Shaping an antibody against the immunity protein CdiI

How does an antibody grip a surface where greasy leucine and methionine side chains lie among small polar serines and charged arginines? Covering nonpolar atoms is generally favorable, but polar groups stripped of water need new partners. This patch of helices and loops on the Burkholderia immunity protein CdiI poses that problem.

The target sequence: MAGSIVISKEVRVPVSTSQFDYLVSRIGDQFHSSDMWIKDEVYLPMEEGGMSFISTESLNSSGLSIFLATVMRARAASQAEESFPLYENVWNQLVEKLRQDARLGVSGN

The starting antibody Fv: VH: QVQLQQSGPRLVRPSQTLSLTCAISGDSISSSKASWSWIRQSPSRGLEWLGRTYVGPNGDNDYAVSVKSRITVNPDTSRNQFTLQLNSVTPEDTALYYCARGVLLGESLTFDYWGQGTLVTVSS VL: QSALTQPASVSGSPGQSITISCTGTSSDVELLDYVSWYQQHPDKAPKVLLYDVSKRPSGVSSRFSGSKSGNTASLTISGLQAEDQADYHCSSAFVNARVVFGGGTKLTVL

Structure prediction before any mutation:
């Protein structure tokens, strides 16, 4: 069963089952203890509902910024793994879509 | 050119509410590229970010944990200004208060324009 | 105590280079990827010198440079001048994450 990482109502990163398991595990390991409330909100659909998605829809701008930093930290920690080339594109897609989210106030140019 | 002009009382009694206003010229409070913060400075704690308002798409306010229970930052889009309300003040809230525009430079939120500062004394 | 630690004071002579450190905890090494530096003269608001560790906004002298190693970001001022005497503050704020400031450093030019 495929899954997704839901960013907002209209924006998501569709993923295979293997991509989903890979991403959520590695992202989940990178939350600082002070940020566990963000992890709990984002992972709620998967952990409480048994769903094949996690969601950032409920995060405010500060929470989304912290989540993006956590994702970037997870990608950096994963770069030494032999499997990284298989997932590099989905990492980059996730980061790019998060960076473009209006909650960040960063249309950039 | 962007300018931030502060106003408000300089003396506040303990347990009262500190209220300051920051008027913006040369930019819009509703800009999707800017957020608007209150920052204070004291000899004992240095610079301390208190909170901000972001009026752009899906906008929200955010506050420092240390003051979250007592603070409100309110935008006023019709007057192009924003306010600080800090409730239940004590002498530890005595500080030089700044408003500031926050913009994203690279990946860092950076304060590129500041108000003139308002020294607020909390004393009986 | 701030999550970012700066020395309370540093001093140097005209023409020398000096370095001001901004140290995070070992668990927050990535905080140092998003460091900005501000210069603050007496009775004036802070002015941005650097962002993203080492990048200078337009109009800031190349005498100001920044670097990072491990959990420490550093501001270096080369060719020290009398007008560099000021307070210097580091901050970290990734995008719209909450802002953290260091305690500040007073630079004295002898």
């Amino acid at each position: 069963m495929a899954g997704s990482i839901v960013i907002s109502k209209e924006v998501r990163v569709p993923v295979s089952t293997s991509q989903f398991d890979y991403l959520v595990s590695r992202i989940g390991d990178q939350f600082h203890s002070s940020d566990m409330w963000i992890k709990d909100e984002v992972y709620l659909p998967m952990e409480e509902g048994g769903m094949s998605f996690i969601s950032t829809e409920s995060l405010n701008s500060s929470g989304l910024s912290i989540f993006l930093a956590t994702v970037m930290r997870a990608r950096a920690a994963s770069q030494a793994e032999e499997s990284f080339p298989l997932y590099e594109n989905v990492w980059n897609q996730l980061v790019e879509k998060l960076r473009q989210d209006a909650r960040l106030g960063v249309s950039g140019n | 050119q962007v300018q931030l002009q502060q106003s408000g009382p300089r003396l506040v009694r303990p347990s009262q509410t500190l209220s300051l206003t920051c008027a913006i010229s040369g930019d819009s409070i509703s800009s999707s590229k800017a957020s608007w913060s209150w920052i204070r400075q004291s000899p004992s704690r240095g610079l301390e970010w208190l909170g901000r308002t972001y009026v752009g798409p899906n906008g929200d306010n955010d506050y420092a944990v240390s003051v979250k229970s007592r603070i409100t930052v309110n935008p006023d889009t019709s007057r192009n200004q924003f306010t600080l309300q800090l409730n239940s003040v004590t002498p530890e809230d005595t500080a030089l208060y700044y408003c500031a525009r926050g913009v994203l430079l690279g990946e860092s939120l950076t304060f590129d324009y500041w108000g003139q500062g308002t020294l607020v004394t909390v004393s009986s | 105590q701030s999550a970012l630690t700066q020395p309370a004071s540093v001093s140097g002579s005209p023409g020398q280079s000096i370095t001001i450190s901004c140290t995070g905890t070992s668990s927050d090494v990535e905080l140092l990827d998003y460091v900005s530096w501000y210069q603050q003269h007496p009775d004036k608001a802070p002015k941005v010198l650097l962002y993203d560790v080492s990048k200078r906004p337009s109009g800031v002298s190349s005498r100001f440079s920044g670097s990072k190693s491990g959990n420490t970001a550093s501001l270096t001022i080369s060719g020290l001048q009398a007008e560099d005497q000021a307070d210097y503050h580091c901050s970290s704020a990734f995008v719209n994450a909450r802002v953290v400031f260091g305690g500040g450093t007073k630079l004295t030019v002898l």

All structures and outcomes here are computed predictions, untested by experiment. Numbering is sequential along each chain. Antibody residues are marked VH or VL, and all others belong to the target. Each round mutates the baseline, the best design so far.

What does VL F94Y do to a CDR-L3 ring that rests against Ser65, Leu68, Ala69 and Met72? The predicted effect is negative, and the variant has no reliable placement on the target. This largely nonpolar patch probably accommodates the added hydroxyl poorly.

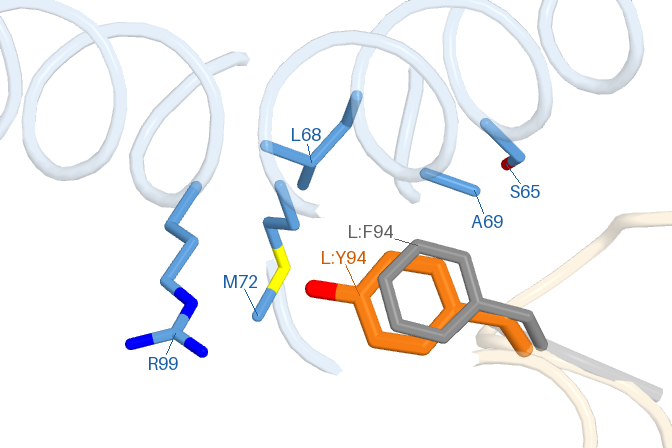
VL F94Y, old side chain gray and new orange, with target Ser65, Leu68, Ala69 and Met72 in blue. The close-ups each come from a single predicted structure, whose polar contacts are dashed; the text counts only contacts that most of the models share.

What about VH L104V with VL D28E/F94I, which alters that same ring, a leucine touching Val106 and an aspartate hydrogen-bonded to His32? Again the predicted effect is negative, with an uncertain pose. Losing the flat ring may matter, but the mutations cannot be judged separately.

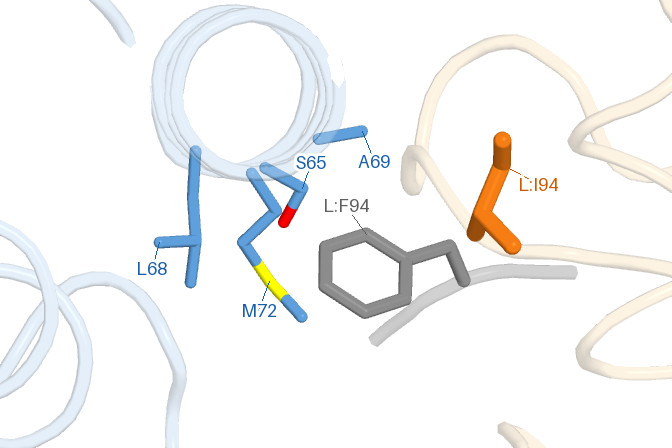
VL F94I overlaid on the baseline pose, beside Ser65, Leu68, Ala69 and Met72.

VH Asn61 grazes Asn60, VH Leu104 meets Val106, and VH Glu107 forms a salt bridge with Arg99. How does VH N61S/L104F/E107R fare? The prediction is negative and leaves the complex poorly defined. Repulsion between the new arginine and Arg99 is one possible contributor.

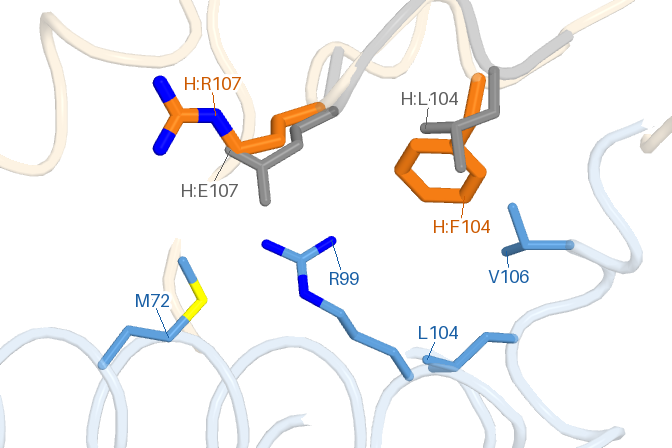
VH L104F/E107R overlaid on the baseline pose, with target Met72, Arg99, Leu104 and Val106.

What happens when VH Y54F removes the hydroxyl from a CDR-H2 tyrosine lying against Gly105? The predicted effect is neutral, so the tyrosine stays. Phenylalanine leans on Val106 instead, and the hydroxyl seems to contribute little.

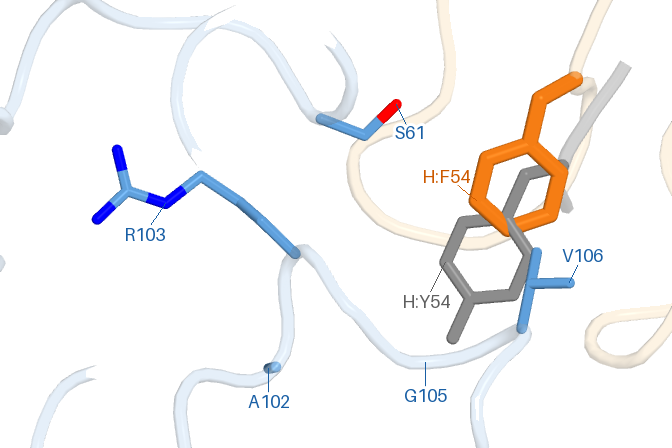
VH Y54F near Ser61, Gly105 and Val106.

VL Arg98 in CDR-L3 only brushes Ser62, so what follows from VL R98L? A negative predicted effect, with no dependable pose. So faint a contact does not explain the result, though the arginine may help through charge or loop shape.

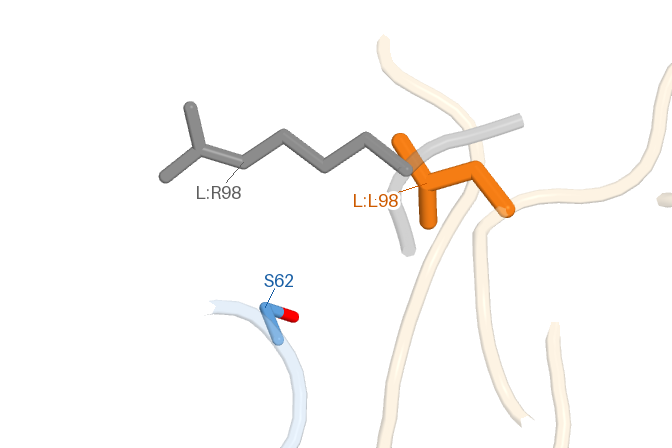
VL R98L beside Ser62.

How does VH P57N/D60N with VL E30D compare, given that the original residues respectively touch Ala102, touch Asn60 and pair with Arg73? The prediction is essentially unchanged, and the baseline stands. Both VH contacts fade and VH Leu104 leaves Val106, but the shorter acid keeps its salt bridge, suggesting that either length can reach Arg73.

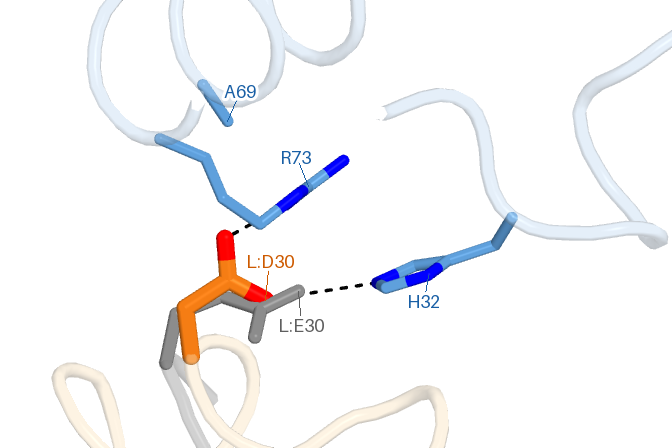
VL E30D with His32, Ala69 and Arg73.

VL Asn96 sits against Ser61 and hydrogen-bonds to the backbone of target Leu104, while its own backbone bonds to Ser65. What does VL N96R bring? Its predicted effect is neutral, and it is not kept. Arginine retains the serine contacts but loses the bond to target Leu104. Changes elsewhere may compensate: VH Asp60 bonds to Ser61, and VH Lys33 replaces VH Leu104 against Val106.

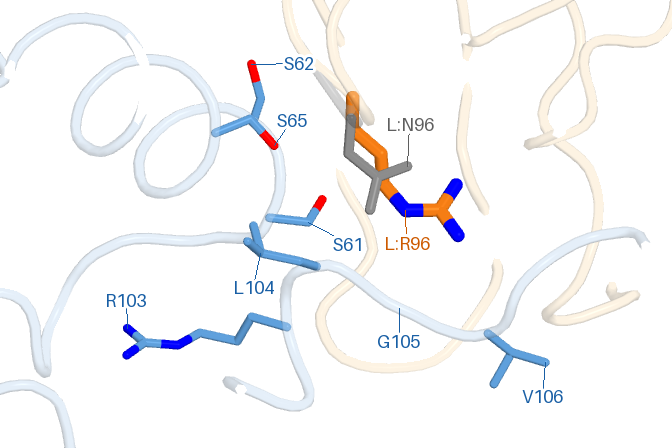
VL N96R among target Ser61, Ser65, Leu104 and Val106.

What if VL V95T puts a hydroxyl in place of a methyl on the valine touching target Leu104? The predicted effect is negative, and no trustworthy pose emerges. Since the two side chains are similar in size, polarity beside the leucine is the likely problem.

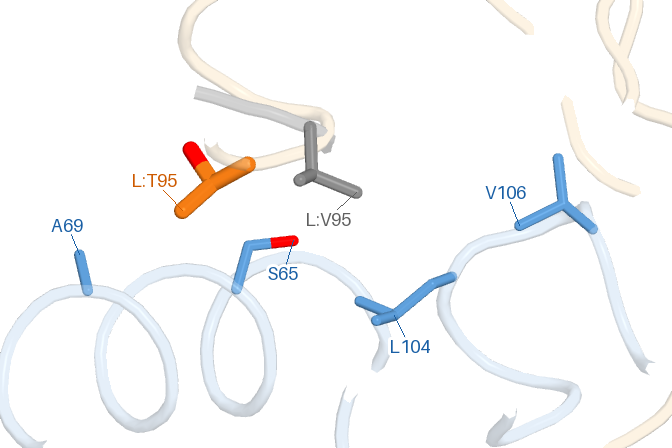
VL V95T with target Ser65, Ala69, Leu104 and Val106.

VL Ala97 lightly contacts Ser62, Ser65 and Ile66. What comes of enlarging it with VL A97Y? The prediction is negative, with the antibody's position uncertain. There may be too little room for a ring so close to the helix.

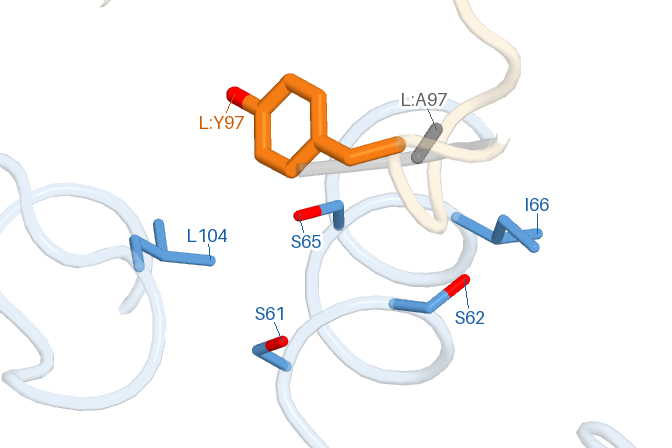
VL A97Y overlaid on the baseline pose, near Ser62, Ser65 and Ile66.

And what comes of VL V95Y, enlarging the valine that rests on target Leu104? The predicted effect is strongly positive, and this becomes the baseline. Tyrosine spans target Leu68 and Leu104 and hydrogen-bonds to Arg99, while VL Asn96 gains a bond to the Arg103 backbone. The ring probably covers nonpolar surface that valine cannot reach.

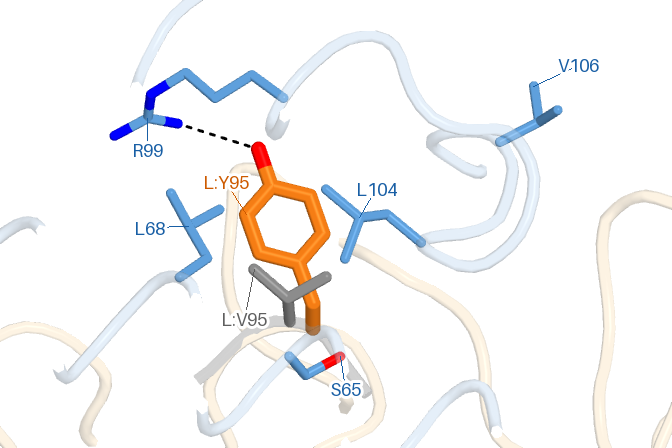
VL V95Y with target Leu68, Arg99 and Leu104.

Next door, VL Asn96 now contacts Ser61, Ser65 and the backbones of target Arg103 and Leu104. How does VL N96Y fare? With a strongly positive predicted effect, it joins VL V95Y in the baseline. The new tyrosine lies against target Ser61 and Leu104, and its backbone bonds to Ser62 and Ser65. Better packing and backbone pairing plausibly outweigh the lost hydrogen bonds, including that between VL Tyr95 and Arg99.

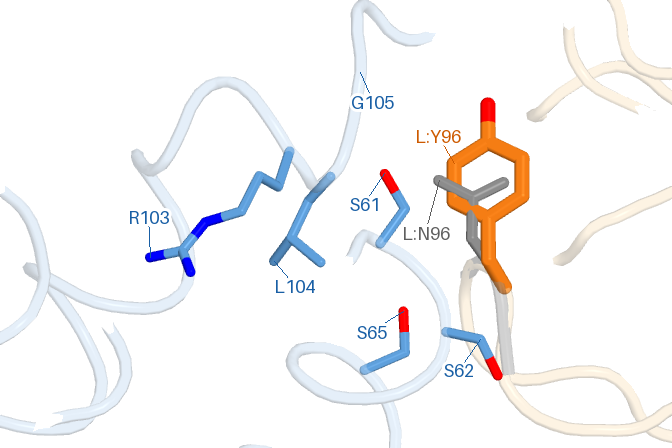
VL N96Y with target Ser61, Ser62, Ser65 and Leu104.

What does VH E107L do, putting leucine where a CDR-H3 glutamate pairs with Arg99? Here the predicted effect is negative. Leucine hardly reaches Arg99, and although VL Tyr95 regains its bond there, VH Leu104 leaves Gly105 and VL Tyr96 loses its bond to Ser62. This isolated mutation suggests that the salt bridge is valuable.

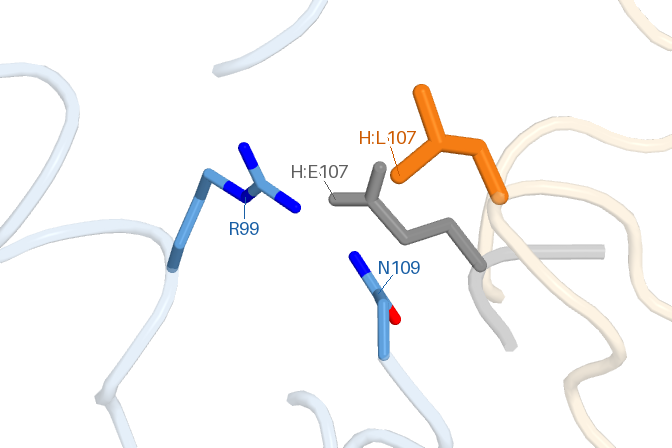
VH E107L beside Arg99 and Asn109.

VL Tyr34 in CDR-L1 skims Met72 and Arg99. Does VL Y34F make a difference? The predicted effect is neutral, leaving the baseline in place. Phenylalanine still skims Met72, VH Leu104 trades Gly105 for a backbone bond to Ser107, and VH Asp60 loses a bond to Ser61. This peripheral hydroxyl appears dispensable.

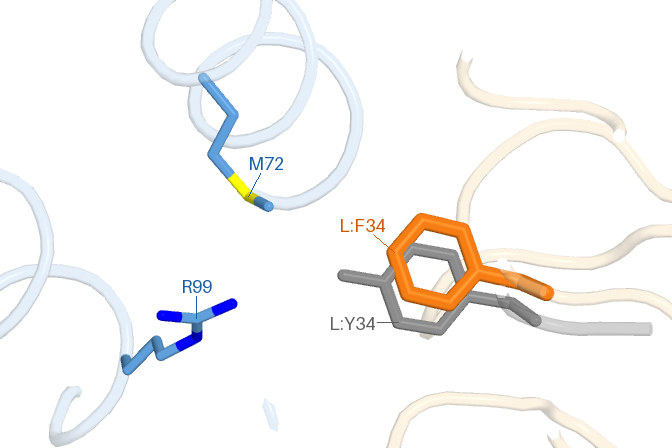
VL Y34F beside Met72 and Arg99.

What happens when VL Y95W replaces the tyrosine spanning target Leu68 and Leu104? The predicted effect is strongly negative. Tryptophan keeps target Leu104 but loses Leu68, and VH Leu104 slips off Gly105. Its fused rings are probably too bulky or awkwardly shaped to meet both leucines.

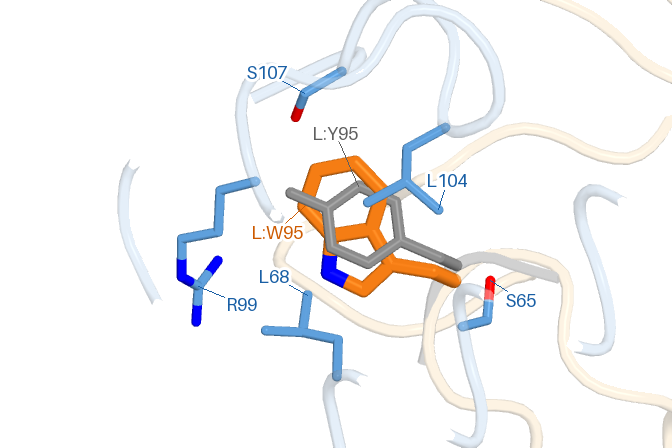
VL Y95W with target Leu68, Arg99 and Leu104.

In the baseline, VH Pro57 has no lasting target contact, VH Leu104 touches Gly105 and shares a backbone hydrogen bond with Gly108, and VL Tyr34 grazes Met72 and Arg99. What about VH P57G/L104I with VL Y34I? The predicted effect is positive, and all three are carried forward. VH Ile104 merely brushes target Leu104 and Ser107, and the other two make no stable contact. However, VL Leu31 now meets Arg73, VL Leu32 meets Met72, and VL Asp28 takes over the Arg73 salt bridge from VL Glu30. CDR-L1 may be settling more snugly, though no single mutation can be credited.

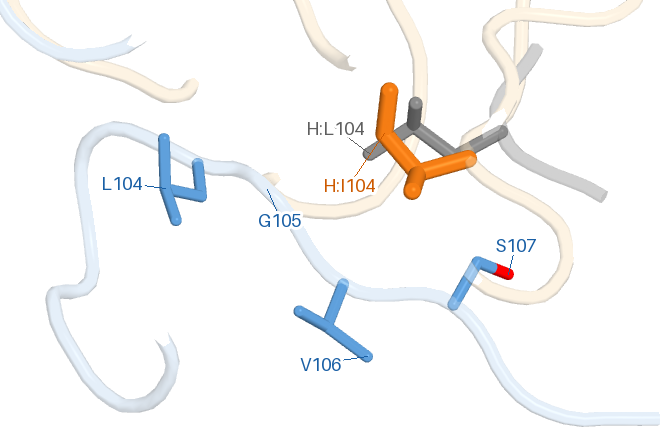
VH L104I with target Leu104, Gly105, Val106 and Ser107.

How does VH Y54L with VL Y95F/Y96R compare, replacing a tyrosine now on Ser61 and the pair that covers the target's leucines and serines? The net predicted effect is neutral, so the baseline holds. VH Leu54 scarcely reaches Ser61, VL Phe95 keeps both leucines and adds Val106, and VL Arg96 retains target Ser61, Leu104 and Ser65 but loses the Ser62 bond. Gains and losses may cancel.

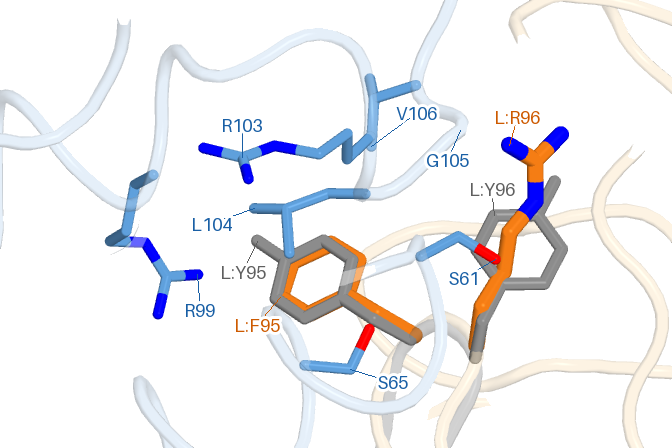
VL Y95F/Y96R with target Ser61, Ser65, Leu104 and Val106.

The best design overall combines VH P57G/L104I with VL Y34I/V95Y/N96Y. It is predicted to be far better than the start, with a confidently modelled interface.

Its sequence: VH: QVQLQQSGPRLVRPSQTLSLTCAISGDSISSSKASWSWIRQSPSRGLEWLGRTYVGGNGDNDYAVSVKSRITVNPDTSRNQFTLQLNSVTPEDTALYYCARGVILGESLTFDYWGQGTLVTVSS VL: QSALTQPASVSGSPGQSITISCTGTSSDVELLDIVSWYQQHPDKAPKVLLYDVSKRPSGVSSRFSGSKSGNTASLTISGLQAEDQADYHCSSAFYYARVVFGGGTKLTVL

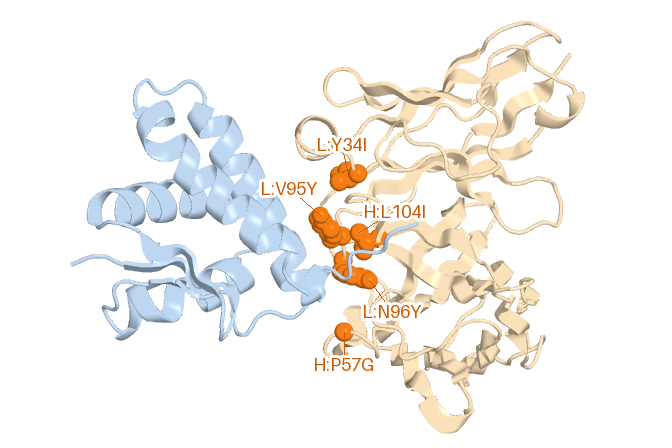
The whole final complex, target pale blue and antibody pale orange, with side chains that differ from the start as orange spheres.

What does this target want, then? The predictions favor an interface carried by CDR-L3: phenylalanine at VL 94 against Leu68 and Ala69, a single aromatic ring at VL 95 across target Leu68 and Leu104, and tyrosine at VL 96 with its backbone bonded to the serines. Arginine at VL 96 matches asparagine, and keeps level with tyrosine in a comparison that includes other mutations.

Around that core, they favor complementary charges, with VH Glu107 facing Arg99, a CDR-L1 acid facing Arg73, and VL Arg98, which pairs with Asp35 in the final model. CDR-L1 leucines add packing on Met72 and Arg73, while the CDR-H2 positions VH 54, 57 and 60 appear more forgiving. The predictions argue against a hydroxyl on the ring at VL 94, threonine or tryptophan at VL 95, a bulky ring at VL 97, and removing the charge at VH 107 or VL 98.